The nanobody in this design run covers a patch on a DUF3293 domain-containing protein from Acetobacter. The patch takes in one face of a helix near the N-terminus, parts of the neighboring strands, and loops rich in glycine and arginine.

Target sequence: MGRVRVLSPALFRAYCLTAYRAGALDVRVGRRARNVTERGDIVFLSACNPGGRRYPDRWNGRMMERLSEQLRRYDYIAGEGRLGRWAESLVAARMPLAKSLCLARLFRQNGVVLVRRDQIARLILLR

Starting nanobody: QVQLQESGGGLVQPGGSLRLSCAASGSISSILLIGWYRQAPGKQREQVATILAGGYTLYADSVKGRFTISRDNAKNTVYLQMNSLKPEDTAVYYCNAHAGLLSAPGDSSWGQGTQVTVSS

Predicted structure:
Amino acid sequence: MGRVRVLSPALFRAYCLTAYRAGALDVRVGRRARNVTERGDIVFLSACNPGGRRYPDRWNGRMMERLSEQLRRYDYIAGEGRLGRWAESLVAARMPLAKSLCLARLFRQNGVVLVRRDQIARLILLR
Amino acid sequence: QVQLQESGGGLVQPGGSLRLSCAASGSISSILLIGWYRQAPGKQREQVATILAGGYTLYADSVKGRFTISRDNAKNTVYLQMNSLKPEDTAVYYCNAHAGLLSAPGDSSWGQGTQVTVSS
């Protein structure tokens, strides 16, 4: 019997209010991604703060380095998620969605943000 | 990890008010969200009020208009002002935090909470 993760209303709203930024990308979940000129999937993913616990910046940096090692065959750029004064490191990677979800699971994340040209940016949760 | 301590509970009459405090051992500015939860005997723990980075707030329908969540970053404290209290608000109240954005909710360490009893 499998179970789908239930996302709290507060955390879901935080996902929707957060700006996801990397290079020229500046997107929000539920908003149309503008100025994305290349076709294919772009995903935002992170390795920071697994389990929702705050880890030191140096520890999060090492986890982001380990994530980057897993991304070496893909085009990716560093970025951040920001809500007010709060920010968290992430990457925007050009890669298949299915592989990005495997990485999110490996790094104990809740999901990824999927960006496609001229589409609404979507939060994709792990099952 | 930032540790949180609840206080301010007590016994009040219906229609009364209480202010709960959630004191943090460290900076709350590095935390994405902090929330108040409550658990009555025999019931599941439920979300009551949450304050996010940026100052956004969310409330359970059952307390909207009666409860107000706020925070004081200088004191590293989050408050729950509870007005127009009803017997159904009787519960142990807990505060808890979630630091990451894309990270899965982890095993949270719940404190002892603070008891609120609304009775004639």

Residues are numbered sequentially along each chain, without an antibody numbering scheme. All the structures and binding outcomes here are computed predictions, and none has been measured. Each design is built from the best design so far and compared with it.

## Position 56

What does Tyr56Asp do in CDR2, where the tyrosine lies against the target's Leu17 and Leu83? Predicted affinity increases. The aspartate gives up Leu83, keeps Leu17 and forms a salt bridge with the target's Arg13. That charge pairing probably outweighs the lost hydrophobic contact, and the substitution is carried forward.

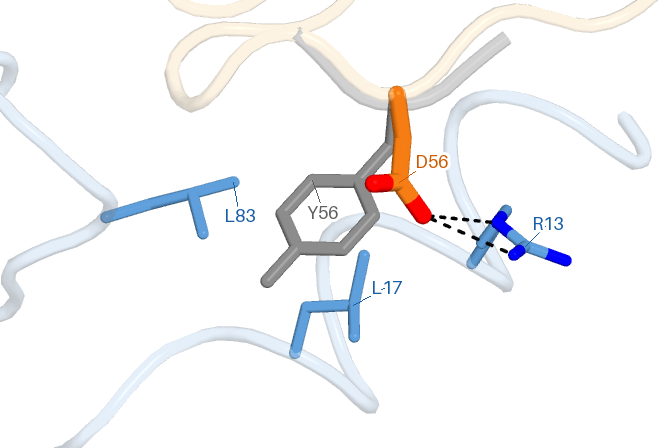
Tyr56Asp beside the target's Arg13, Leu17 and Leu83, with the old side chain in gray, the new one in orange and target residues in blue. Each close-up shows one of several predicted models, with close polar atoms joined by dashes; the description keeps to bonds found in a majority of the models.

## Position 52

The binder's Leu52 rests on Ala10, Arg13 and Ala14 of the target helix, so how does Leu52Tyr fare? It is predicted to bind worse. The tyrosine adds contact with Leu17 and a hydrogen bond to Ala10's backbone, but the binder's Ala99 loses its backbone bond to the target's Trp86. The larger ring may nudge the other loops out of place.

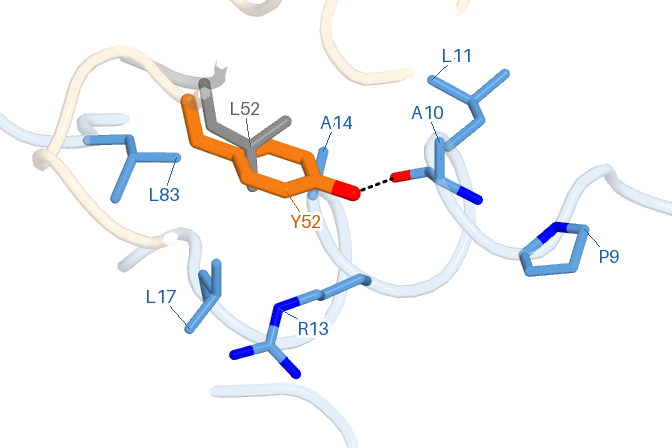
Leu52Tyr with the target's Ala10, Arg13, Ala14 and Leu17.

## Position 53

What happens with Ala53Gly, which removes a CDR2 methyl group touching the target's Leu83 and Trp86? Predicted affinity decreases. Glycine only grazes those residues and Arg85. A small hydrophobic contact is probably lost, and the loop may also become more flexible.

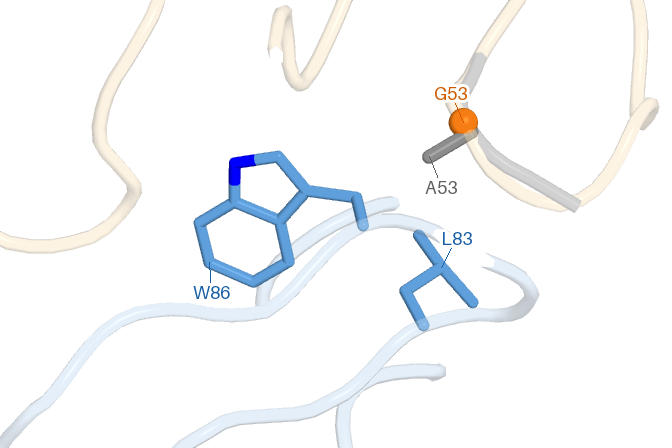
Ala53Gly next to the target's Leu83 and Trp86.

## Positions 98 and 102

In CDR3, His98 touches the target's Leu11 and Gly52, while Leu102 meets Tyr15 and Leu45 and shares a backbone hydrogen bond with Asn110. What do His98Ile and Leu102Asn do together? The pair is computed to be favorable, and both are kept.

Ile98 makes no lasting target contact. Asn102 hydrogen-bonds to the target's Gln109 and to the backbone of Gly52 and Asn110. An amide plausibly suits these polar loops, though neither substitution is tested alone and so neither can take the credit.

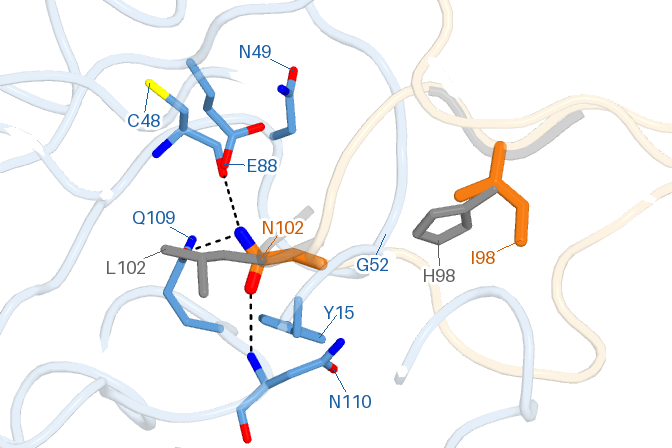
Leu102Asn and His98Ile near the target's Tyr15, Gly52, Gln109 and Asn110, with the old binder laid onto the new pose.

## Position 53 again

The binder's Ala53 now touches just the target's Leu83, so what comes of Ala53Met? This design is predicted to bind worse. Methionine spreads across Leu83, Gly84, Arg85 and Trp86, while the binder's Ser29 loses Arg85. The added contacts don't explain the drop, but with glycine also unfavorable, the site seems to prefer something of alanine's size.

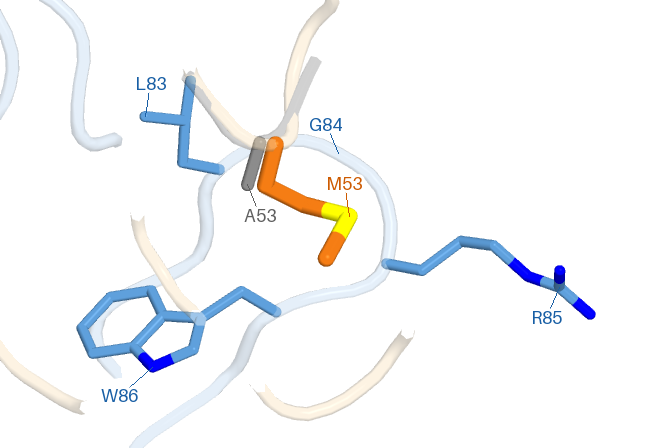
Ala53Met alongside the target's Leu83, Gly84, Arg85 and Trp86.

## Position 101

Leu101 in CDR3 nestles among the target's Ala14, Tyr15 and Trp86, with its backbone bonded to Tyr15 and Asn110. How does this site respond to Leu101Phe? Predicted affinity decreases sharply. Phenylalanine keeps those contacts and adds Thr18 and Tyr20, so no lost interaction accounts for the result. The rigid ring may fit poorly in a space that suits leucine.

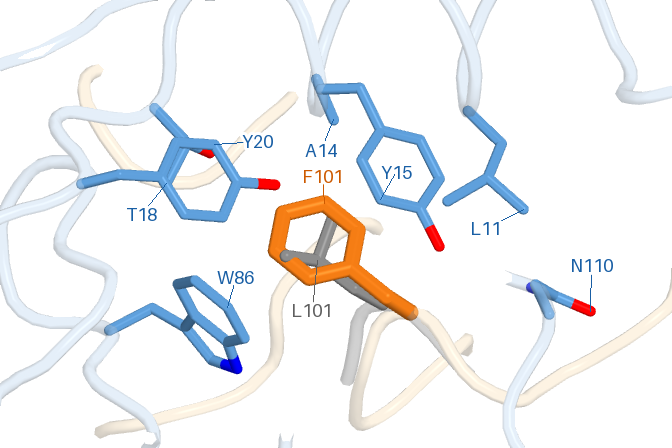
Leu101Phe among the target's Ala14, Tyr15, Thr18, Tyr20 and Trp86.

## Position 33

What is the effect of Leu33Arg in CDR1, where the leucine sits against the target's Ala10? It is computed to be strongly unfavorable. The prediction settles on no reliable binding arrangement, so no new contacts can be trusted. A likely cause is the cost of burying a charge against a nonpolar stretch of helix.

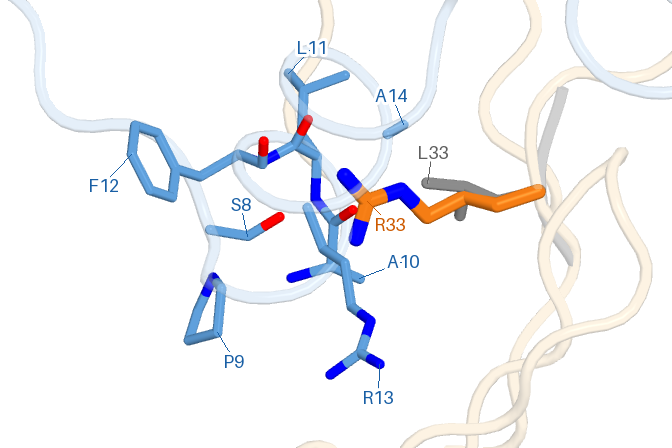
Leu33Arg near the target's Ala10, Leu11 and Ala14, with the variant laid onto the earlier design's pose.

## Position 50

The binder's Thr50 also touches the target's Ala10, so what follows from Thr50Ser? Predicted affinity is about the same, and threonine stays. Serine, a methyl group shorter, hardly reaches Ala10, which suggests that this contact contributes little.

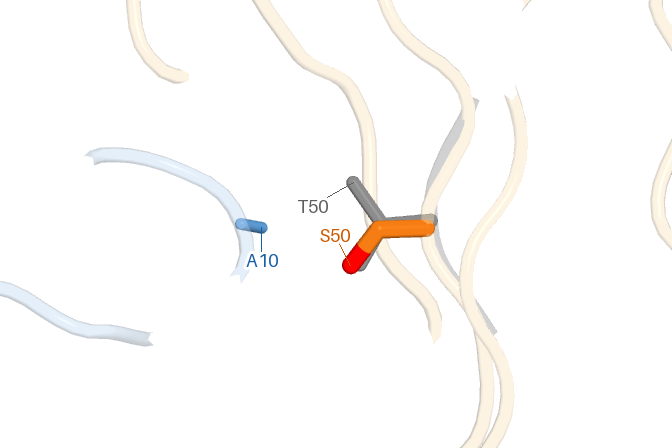
Thr50Ser facing the target's Ala10.

## Position 33 again

How does Leu33Tyr compare with the leucine resting on the target's Ala10? Predicted binding is essentially unchanged, and the substitution is not kept. Tyrosine touches both Ala10 and Leu11, while the binder's Leu58 loses the target's Pro9. There appears to be room here, which points to charge more than bulk as arginine's problem.

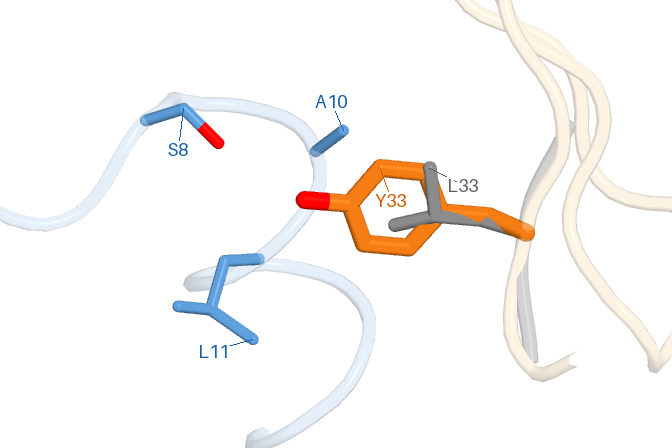
Leu33Tyr with the target's Ser8, Ala10 and Leu11.

## Positions 50 and 104

The binder's Thr50 contacts the target's Ala10, and Ala104 in CDR3 only brushes the target's Arg5. What do Thr50Asp and Ala104Leu bring? Together they are computed to be neutral, and neither is retained. Asp50 still meets Ala10, and Leu104 now leans on Arg5. Both sites may be permissive, although opposing effects could also cancel.

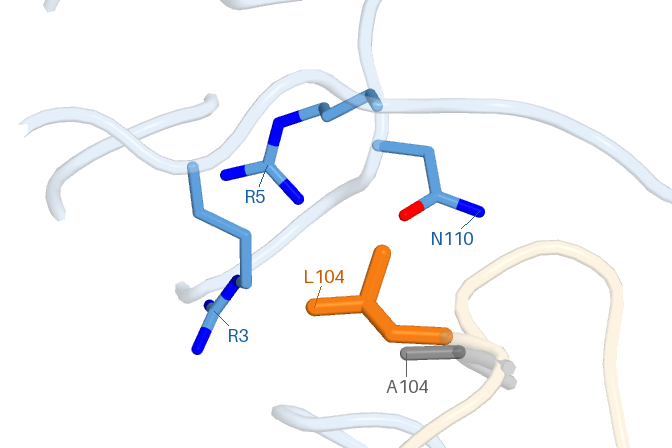
Ala104Leu near the target's Arg3, Arg5 and Asn110.

## Positions 29 and 32

In CDR1, Ser29 touches the target's Arg85, and Leu32 lies against Ala14 and Trp86. What happens with Ser29Asp and Leu32Met? Predicted affinity holds steady, so the best design so far stands. Each new residue keeps its predecessor's partners. Methionine seems an adequate hydrophobic stand-in, and Asp29 touches Arg85 without forming a salt bridge.

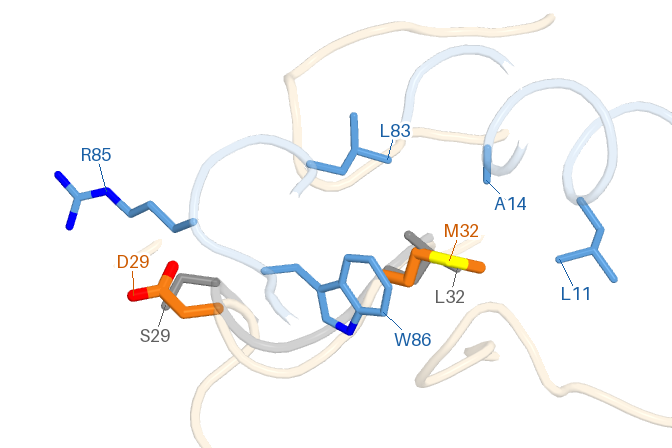
Leu32Met and Ser29Asp with the target's Ala14, Arg85 and Trp86.

## Positions 33 and 54

What about Leu33Ile with Gly54Leu, given that the binder's Leu33 meets the target's Ala10 and its Gly54 skims Leu83 and Gly84? The pair makes no clear difference to predicted binding and is set aside. Ile33 reaches Ala10, Leu11 and Ala14. Leu54 settles against Leu83, but the binder's Leu52 loses that same partner, so some contact may simply be redistributed.

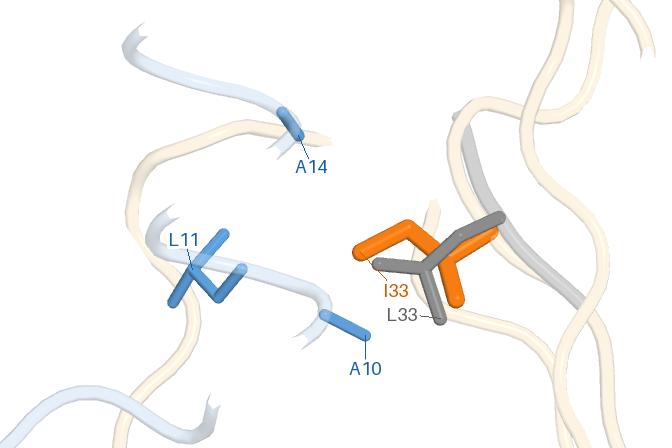
Leu33Ile against the target's Ala10, Leu11 and Ala14.

## Position 58

The binder's Leu58 covers Pro9, Ala10 and Arg13 on the target helix, so where does Leu58Asp lead? Predicted affinity stays about level, and leucine remains. The aspartate makes no persistent target contact, even with Arg13 nearby. The leucine's contacts are probably peripheral and worth little.

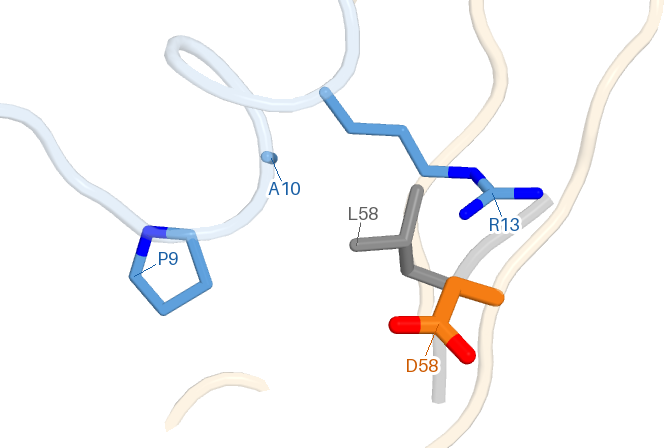
Leu58Asp near the target's Pro9, Ala10 and Arg13.

## Position 103

What does Ser103Gln do in CDR3, where the serine has a backbone hydrogen bond to the target's Asn110? The design is predicted to bind better and becomes the best design so far.

Glutamine gives up that bond and lies against the target's Arg54. The binder's Leu101 gains a backbone bond to Glu88, and Asn102 trades its bonds with Gly52 and Gln109 for the backbone of Asn49 and Arg108. The gain may come from the longer side chain's reach, from the loop resettling, or from both.

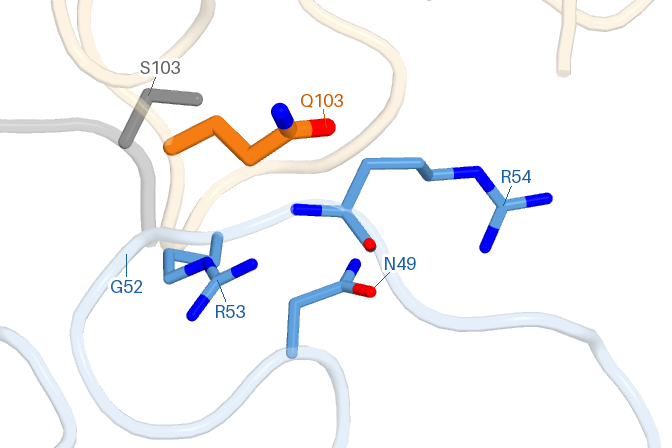
Ser103Gln beside the target's Asn49, Gly52, Arg53 and Arg54.

## Positions 56 and 58

The binder's Asp56 pairs with the target's Arg13 and touches Leu17, while Leu58 covers Pro9, Ala10 and Arg13. What results from Asp56Met with Leu58Glu? Predicted affinity decreases steeply, and both are dropped.

Met56 keeps Leu17 and Glu58 takes over the salt bridge, but in CDR3, Leu101 loses its bond to the target's Glu88 and Gln103 loses Arg54. Since Tyr56Asp was favorable and Leu58Asp neutral, removing Asp56 is the likelier cause, though this design cannot separate the two substitutions.

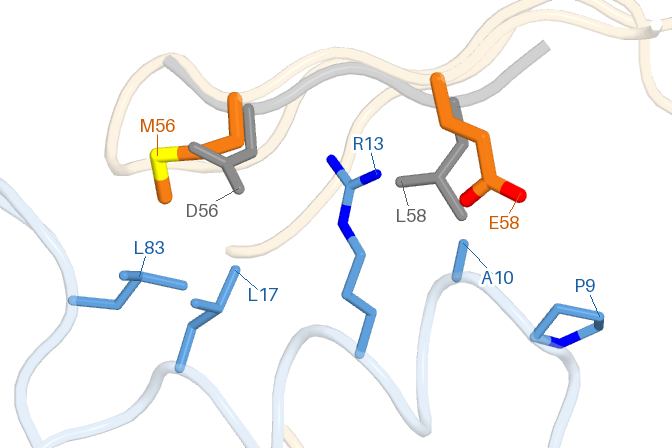
Leu58Glu and Asp56Met with the target's Pro9, Ala10, Arg13 and Leu17.

## The best design overall

The best design carries Tyr56Asp, His98Ile, Leu102Asn and Ser103Gln. It is predicted to bind far better than the starting nanobody, and its interface is modelled with confidence.

Final sequence: QVQLQESGGGLVQPGGSLRLSCAASGSISSILLIGWYRQAPGKQREQVATILAGGDTLYADSVKGRFTISRDNAKNTVYLQMNSLKPEDTAVYYCNAIAGLNQAPGDSSWGQGTQVTVSS

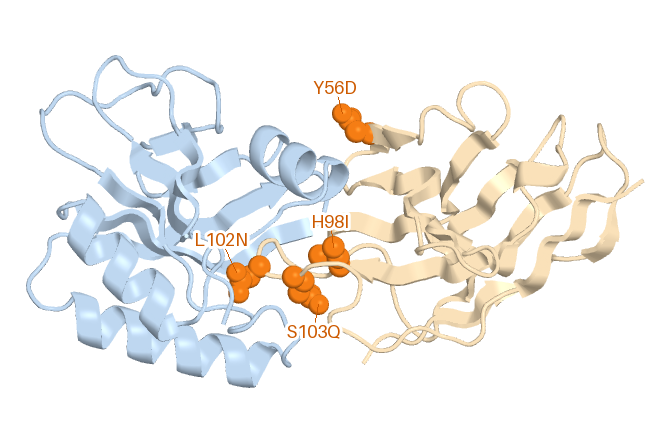
The whole final complex, with the target in pale blue, the binder in pale orange and side chains that differ from the start as orange spheres.

## What this target wants

Along the target helix, the predictions favor a hydrophobic surface with a well-placed acid. Aspartate at binder position 56 pairs with the target's Arg13, and a design that moves the salt bridge to position 58 fares much worse. Binder positions 32 and 33 suit uncharged, largely nonpolar side chains, while 50 and 58 are more forgiving.

Where the helix meets the target's Leu83 and Trp86, the predictions favor a close fit: leucine at binder positions 52 and 101, and alanine at 53. Toward the target's loops, they favor polar amides. The binder's Asn102, introduced together with Ile98, bonds to the target backbone, and Gln103 lies along the target's Arg54.

The binder substitutions to avoid, on these predictions, are arginine at 33, tyrosine at 52, glycine or methionine at 53, and phenylalanine at 101. Extra contacts alone are a poor guide, since several larger side chains touch more of this target while predicted affinity stays flat or falls.